# A minibinder against cob(I)yrinic acid a,c-diamide adenosyltransferase

A surface that mixes glycine-rich loops, exposed aromatic rings and charges of both signs asks a binder to satisfy polar groups and cover nonpolar ones within the same small area. The cob(I)yrinic acid a,c-diamide adenosyltransferase from Eubacteriales posed this problem for a three-helix minibinder. The structures and binding effects described here, however plausible, were only predicted, never measured.

Target sequence: MIHLYWGEGKGKTTAAMGLAVRARGSGMPVLVVQFLKDGASSELEPLRTLGAQVLSGKSGTKFVFQMTEEEKAEVHALQTGHLHRAAAWVQEHPDGLLVLDEALSAWQKEMLDRDLLRRLVEEKPEGLEVVLTGRDPADWMHEAADYSTEMRCHKHPYKKGVPARRGIEF

Starting binder: SREAIARESVRLIDEGKRVTDPAAEDRLLPRLIKVLVAYRAAFGQGESLVEDELQRVVEELLERKKRR

The two are predicted to dock like this:
Amino acid sequence: MIHLYWGEGKGKTTAAMGLAVRARGSGMPVLVVQFLKDGASSELEPLRTLGAQVLSGKSGTKFVFQMTEEEKAEVHALQTGHLHRAAAWVQEHPDGLLVLDEALSAWQKEMLDRDLLRRLVEEKPEGLEVVLTGRDPADWMHEAADYSTEMRCHKHPYKKGVPARRGIEF
Amino acid sequence: SREAIARESVRLIDEGKRVTDPAAEDRLLPRLIKVLVAYRAAFGQGESLVEDELQRVVEELLERKKRR
């Protein structure tokens, strides 16, 4: 089935990684792919210890709006490479869990092959579980999803000046 | 300081959400970008609503400027 964790609130990535832990606890193969992230967040190494495979990281620390066309092409190629590796992994593990963290943003900003992402999700093996996370889903993501869960922000301590914290946000 | 970056981020998010005058937008935008970059450097990448809000405000103001 296809899971969509989306919205303005905190918890989208955390929920996806929690499902990955449960899947590994049951013996399911797990691949986590993160888009537009540096691969340094503190949940990734524990997931690897549990036997999940992880594809994450991008060159540099620039936001997309800061990139030259050449830099965008490099990130696009890297992240499309992640999709090709995910497609190969799915052929080996048609009954696993595939997590596509920040796929919504990567798709919206065109920082990957859009057609490849869409086919990977829509044409997945019947036994494969897929999770997509991000802020704003495309219409086809809403239509394809079997589970669609919006994270709404009703309160957040950042308005009181509380910053991102290691172990909590990263 | 990390605390100063965090407090400045909250102020600039609030200002960026309210601003409608193009000249004020153009003055605010460099400050927003500077704080956004500093925030990422100070706090890393992950699941941060502060970074997400700063980035959204910057991208909105850039889009407005592009359309002018």
């Amino acid at each position: 089935m296809i899971h969509l964790y989306w919205g303005e609130g905190k918890g989208k990535t955390t929920a996806a990684m929690g499902l990955a832990v449960r899947a590994r606890g049951s013996g399911m193969p797990v691949l986590v792919v993160q888009f537009l992230k540096d691969g340094a967040s503190s949940e990734l190494e524990p997931l690897r210890t549990l036997g999940a495979q992880v594809l994450s990281g991008k060159s540099g620390t620039k936001f997309v709006f800061q990139m030259t066309e050449e830099e965008k092409a490099e990130v696009h190629a890297l992240q499309t490479g992640h999709l090709h590796r995910a497609a190969a992994w799915v052929q080996e593990h048609p009954d696993g869990l595939l997590v596509l963290d920040e796929a919504l943003s990567a798709w919206q900003k065109e920082m990957l092959d859009r057609d490849l992402l869409r086919r990977l999700v829509e044409e997945k093996p019947e036994g494969l579980e897929v999770v997509l996370t991000g802020r704003d889903p495309a219409d086809w993501m809403h239509e394809a999803a079997d589970y669609s869960t919006e994270m709404r922000c009703h309160k957040h301590p950042y308005k009181k000046g509380v910053p991102a914290r290691r172990g909590i946000e990263f | 300081s990390r605390e100063a970056i965090a407090r400045e981020s909250v102020r600039l998010i609030d200002e960026g959400k309210r601003v409608t005058d193009p000249a004020a937008e153009d003055r605010l935008l460099p400050r927003l970008i500077k704080v956004l970059v500093a925030y990422r450097a100070a706090f890393g990448q992950g699941e941060s609503l502060v970074e997400d809000e700063l980035q959204r405000v910057v991208e909105e103001l850039l889009e407005r400027k592009k359309r002018r």

Each mutant was compared with the parent sequence, the best design up to that point.

## 1. Q45D + E47D

In the binder's loop, Gln45 hydrogen-bonded to the backbone of target Asp38. Binder Glu47 formed a salt bridge with target Lys10 and hydrogen bonds along Gly11 to Thr14. Predicted affinity fell. Asp47 lost that network and lay near target Glu102, while Asp45 kept its hydrogen bond but faced a like charge. Short reach and repulsion may both have contributed.

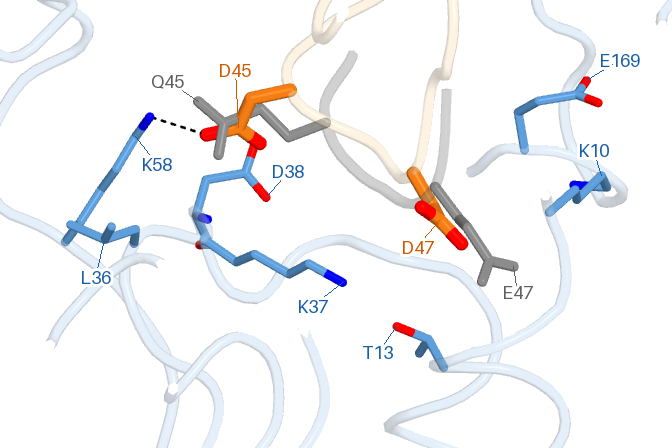
Q45D + E47D near target Lys10, Thr13 and Asp38, with old side chains gray, new ones orange and target residues blue. Dashes in these pictures mark polar contacts in a single prediction; the text counts only contacts that most of the models share.

## 2. R40K

Arg40, on the binder's second helix, lay against target Phe63 and hydrogen-bonded to the Thr61 backbone. With lysine, predicted binding was weaker. Lys40 still touched both residues but bonded to the target's Gly60 backbone instead. Since the charge was unchanged, the shape and bonding geometry of arginine's guanidinium group probably mattered.

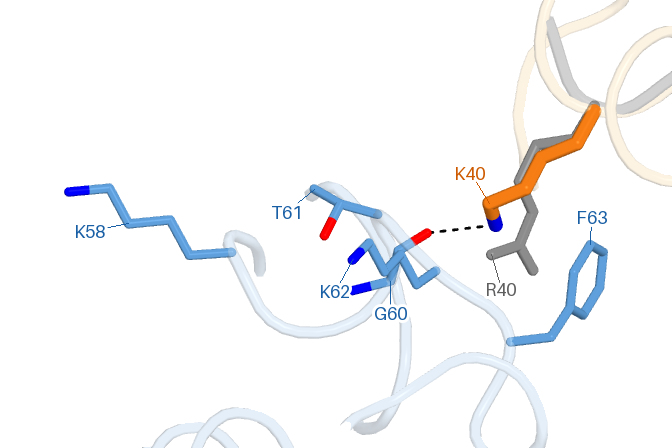
R40K beside target Gly60, Thr61 and Phe63.

## 3. Q45R

This replacement changed only binder Gln45, the partner of target Asp38. The mutant's predicted affinity fell. Arg45 left Asp38 to touch target Lys37, hydrogen-bond to the Leu36 backbone and form a salt bridge with Glu102. These contacts looked favorable and did not explain the loss, unless the original bond was worth more.

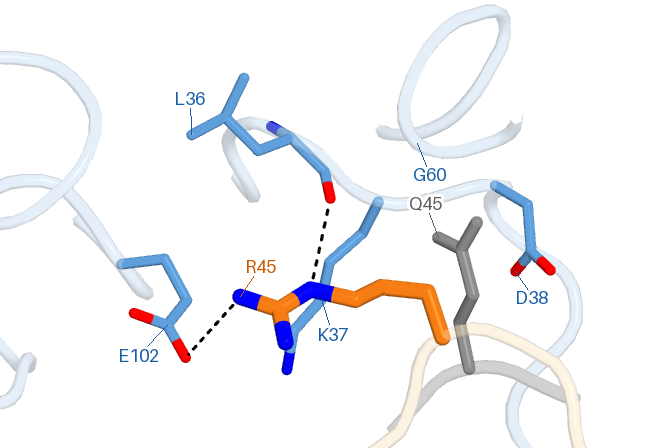
Q45R among target Leu36, Lys37, Asp38 and Glu102.

## 4. V10K + E47P

Val10, on the binder's first helix, rested against target Tyr158 and Lys159, while binder Glu47 engaged the Lys10 to Thr14 segment. Weaker binding was predicted. The binder's new lysine touched only Lys159, a like charge, and Pro47 only target Glu169. Proline has neither a carboxylate nor a backbone NH, which likely cost the hydrogen bonds, although either replacement could have hurt.

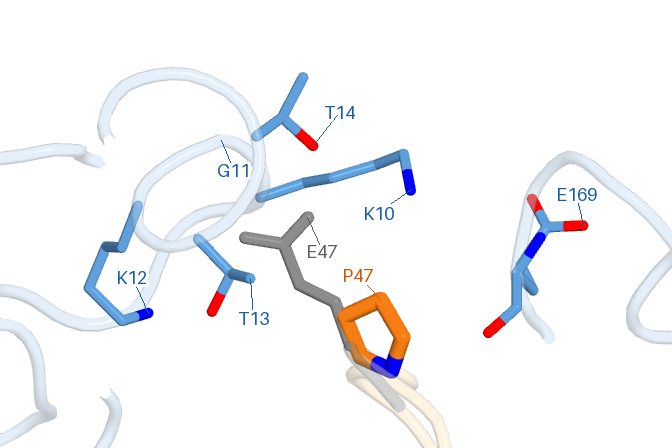
E47P beside target Lys10 to Thr14 and Glu169.

## 5. E47L + L49S

Next to the binder's hydrogen-bonding Glu47, Leu49 began the third helix and contacted target Gly9, Lys10, Cys153 and His156. The pair lowered predicted affinity. Leu47 kept the backbone bond to target Glu169 and touched Thr13, but its side chain could accept no hydrogen bonds. Ser49 reached only His156, bonding to it. Each side chain seemed mismatched to the polarity of its surroundings.

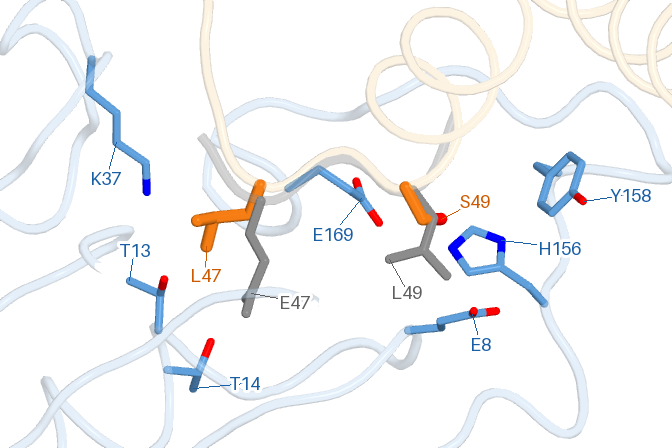
E47L + L49S near target Thr13, Thr14, His156 and Glu169.

## 6. L49I + V50A

Binder Leu49 lay between target Gly9 and His156, and its neighbor Val50 touched target Tyr158. Predicted binding was stronger, and this mutant became the parent sequence. Ile49 exchanged Cys153 for Tyr158, Ala50 still touched that ring, and binder Ile13 now reached it too. The nonpolar groups may have fitted better around the tyrosine, though neither replacement could be credited alone.

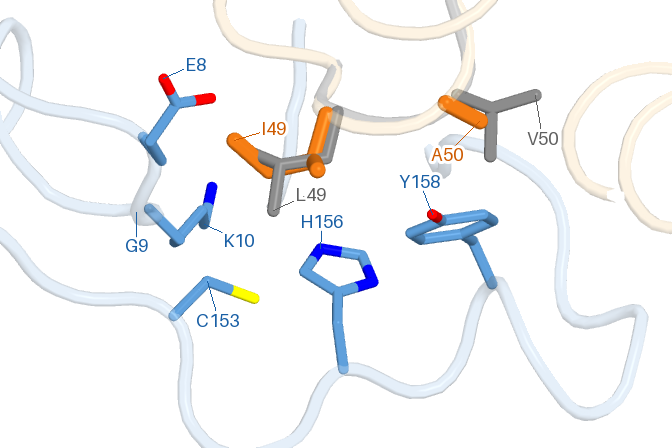
L49I + V50A near target Gly9, Lys10, His156 and Tyr158.

## 7. S48D

Ser48, in the binder's loop, only grazed target Ala164 and Glu169. Predicted affinity rose, and Asp48 was carried forward. It settled against Glu169, while binder Phe43 gained target Phe170, Glu47 gained a backbone bond to target Lys10, and binder Tyr39 let go of Ala164. Contact between acids would hardly explain the gain. Aspartate often stabilizes the start of a helix and may have positioned the loop better.

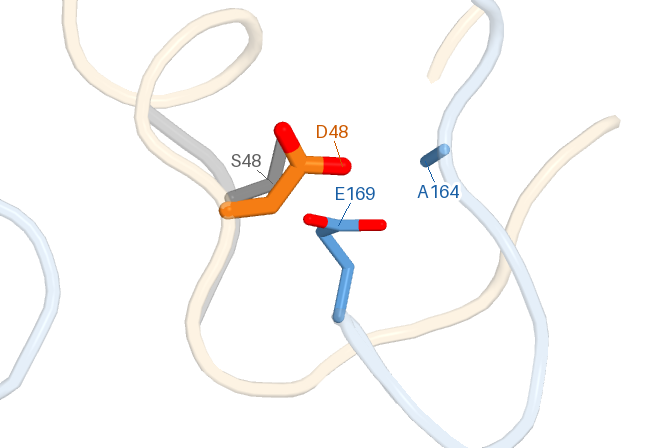
S48D beside target Ala164 and Glu169.

## 8. A6G + E53P

Binder Ala6 touched target Pro163, and binder Glu53 formed a salt bridge with target Arg135 while lying near Glu8. Predicted affinity fell sharply. Gly6 made no lasting contact, and Pro53 traded the salt bridge for contact with target Tyr158. Both glycine and proline tend to destabilize helices, so the fold may also have suffered.

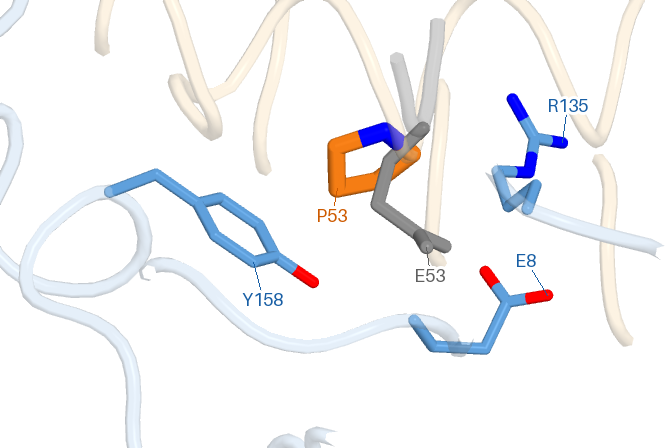
E53P near target Glu8, Arg135 and Tyr158.

## 9. R40Y

In the parent sequence, Arg40 lay along target Thr61 and Phe63 and bonded to the Thr61 backbone. Tyrosine gave much weaker predicted binding. Its ring touched the same residues, but its hydrogen bond went to target Asp38. As with lysine, staying in contact was apparently no substitute for arginine's bond to Thr61.

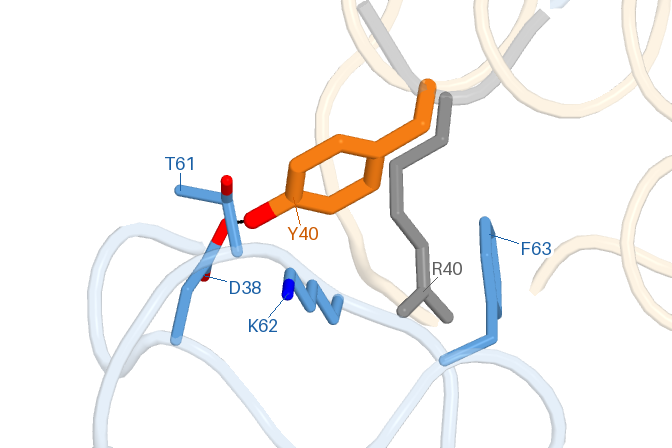
R40Y among target Asp38, Thr61 and Phe63.

## 10. R40Y + L62W

The same replacement of binder Arg40 was combined with one at Leu62, which rested on target Phe65 from the third helix. A large fall in affinity was predicted. Tyr40 touched target Thr61 and Phe63 without hydrogen bonding, Trp62 only brushed Phe65, and binder Glu51 lost Phe63. R40Y had been costly alone, so the tryptophan's own effect remained unclear.

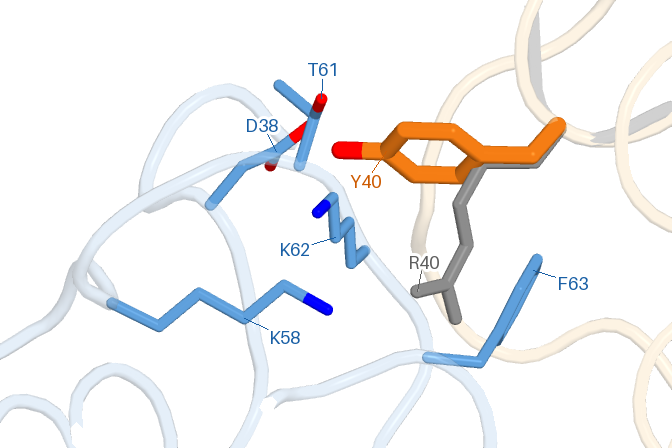
R40Y beside target Thr61, Lys62 and Phe63.

## 11. Q45F + E47M

Binder Gln45 bonded to the backbone of target Asp38, and binder Glu47 to the Lys10 to Thr14 segment and Glu169. Predicted binding was far weaker. Phe45 lay against target Asp38, Gly60 and Thr61, while Met47 moved to Leu36, Lys37 and Glu102. Binder Gly46 and Arg40 also lost hydrogen bonds. Nonpolar contact apparently could not repay the loss of so much polar pairing.

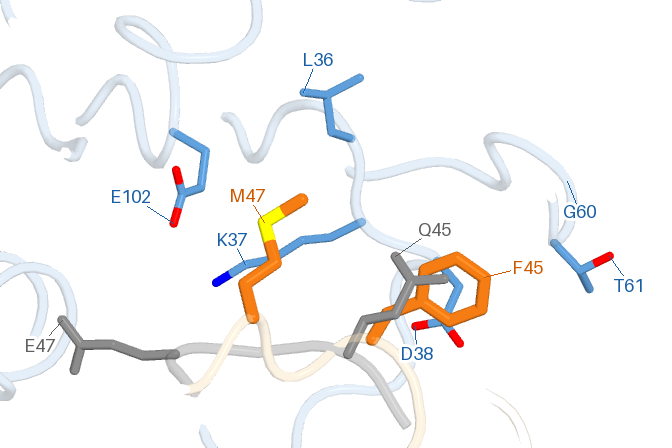
Q45F + E47M near target Leu36, Lys37, Asp38 and Glu102, with the old binder laid onto the new pose.

## 12. A6F + I13P

On the binder's first helix, Ala6 touched target Pro163 and Ile13 touched target Tyr158. Predicted affinity dropped steeply. Phe6 spread across target Tyr158, Gly161, Val162 and Pro163, whereas Pro13 had no stable partner. Proline may have distorted the helix, or the large ring may have displaced the binder, whose Phe43 and Gly46 both lost contacts.

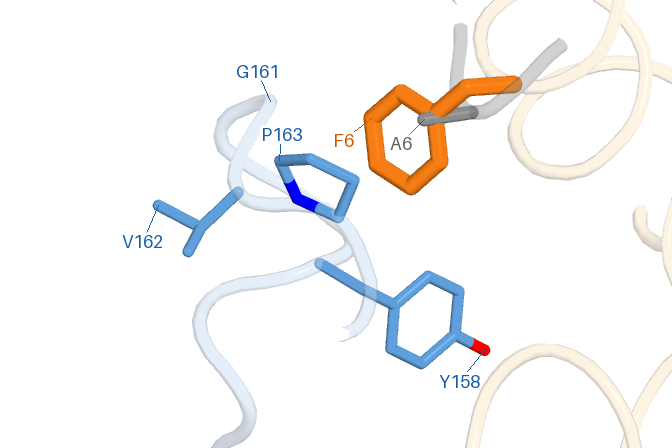
A6F against target Tyr158, Gly161, Val162 and Pro163.

## 13. F43V + E59Y

Phe43, in the binder's loop, covered target Pro163, Ala164 and Phe170, and binder Glu59 formed a salt bridge with target Lys109. This mutant had weaker predicted binding. Val43 reached only Ala164, while Tyr59 touched target Phe65 and Lys109 without pairing charges. Reduced nonpolar cover, the lost salt bridge or both could have been responsible.

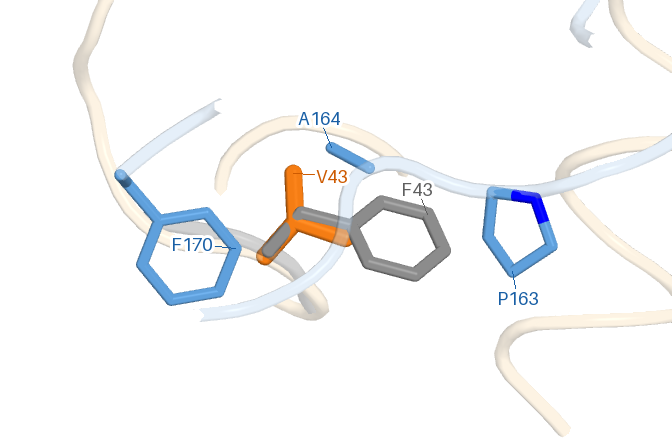
F43V beside target Pro163, Ala164 and Phe170.

## 14. A50V + E53Q

Binder Ala50 touched target Tyr158, and binder Glu53 sat between target Glu8 and its salt-bridge partner, Arg135. Predicted affinity fell. Gln53 hydrogen-bonded to Glu8, and binder Asp52 took up the pairing with Arg135. Val50 still touched Tyr158, but binder Ile13 no longer did. The result was consistent with a preference for alanine at 50, although the lost charge offered another explanation.

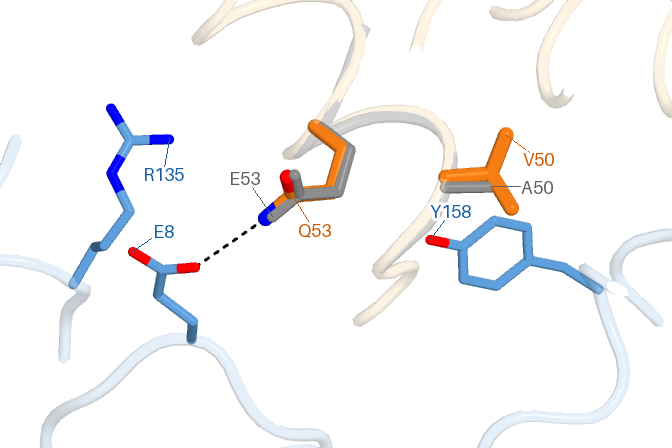
A50V + E53Q near target Glu8, Arg135 and Tyr158.

## 15. L36A + R56V

Binder Leu36 contacted target Phe63 and Phe65. Binder Arg56 formed a salt bridge with target Glu8 but also pressed against the like-charged Arg135. Stronger binding was predicted, making this the new parent sequence. Ala36 kept only Phe63, and Val56 touched Arg135, which now paired with binder Asp52 as well. Binder Val37 reached target Gln66, and Arg40 added a bond to the Lys62 backbone, although binder Ile13 left Tyr158. Relieved repulsion and a closer approach of the second helix were both plausible causes.

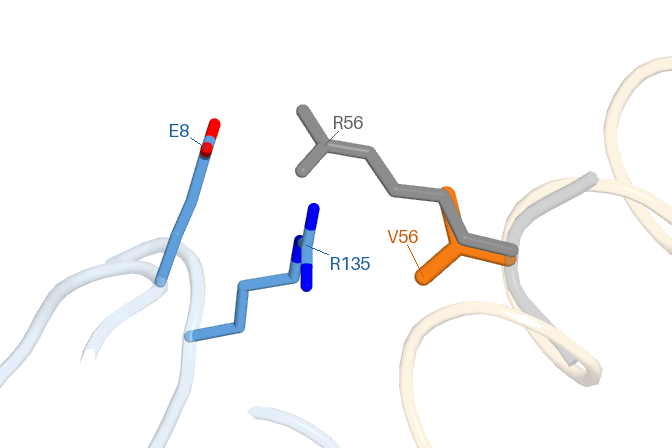
R56V beside target Glu8 and Arg135.

## 16. I49Y + A50M

Binder Ile49 contacted target Gly9, Lys10, His156 and Tyr158, and binder Ala50 shared Tyr158. Predicted binding became much weaker. Tyr49 left Gly9 and Lys10 for Glu8 and Cys153, while Met50 stayed on Tyr158. Binder Phe43 lost target Phe170, and binder Gln55 lost Phe65, suggesting that the added bulk shifted the wider interface.

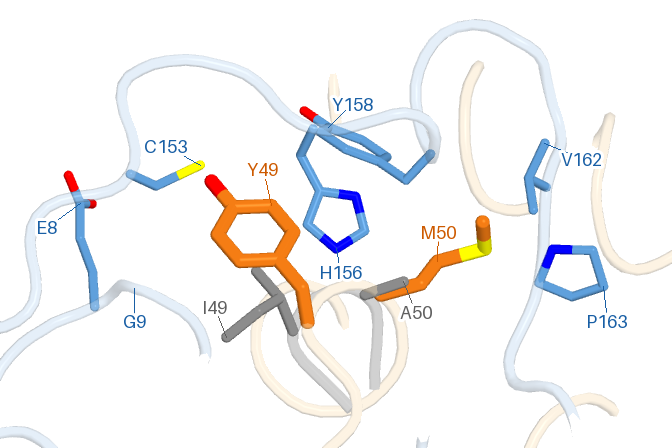
I49Y + A50M near target Glu8, Gly9, Cys153, His156 and Tyr158.

## What the predictions favored

The best design was mutant 15, which carried L36A + S48D + L49I + V50A + R56V. Its interface was modelled with confidence, and its predicted binding was far stronger than that of the starting binder.

Final binder: SREAIARESVRLIDEGKRVTDPAAEDRLLPRLIKVAVAYRAAFGQGEDIAEDELQVVVEELLERKKRR

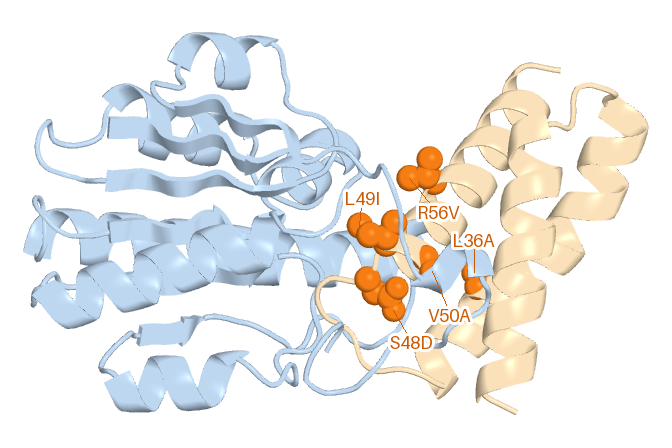
The final complex, with the target pale blue, the binder pale orange and side chains that differ from the start as orange spheres.

The predictions favored a polar binder loop, with Glu47 bonding along target Lys10 to Thr14, Gln45 meeting the Asp38 backbone, and aspartate at 48. Every mutant that replaced Glu47 fared worse, though each carried a second replacement. Arg40, bonded to the target's Thr61 backbone, outperformed both lysine and tyrosine.

Around this center, the favored design set compact Ile49 and Ala50 against target Tyr158 and laid Phe43 across Pro163 and Phe170. Binder Ile33, Val58 and Leu62 covered target Phe65, with a small residue at 36 beside Phe63. Binder Asp52 and Glu53 paired with target Arg135, next to a neutral Val56, and binder Glu59 paired with Lys109.

The changes to avoid, judging mostly from paired replacements, were nonpolar residues at binder positions 45 and 47, added bulk at 49 and 50, and proline or glycine within the helices.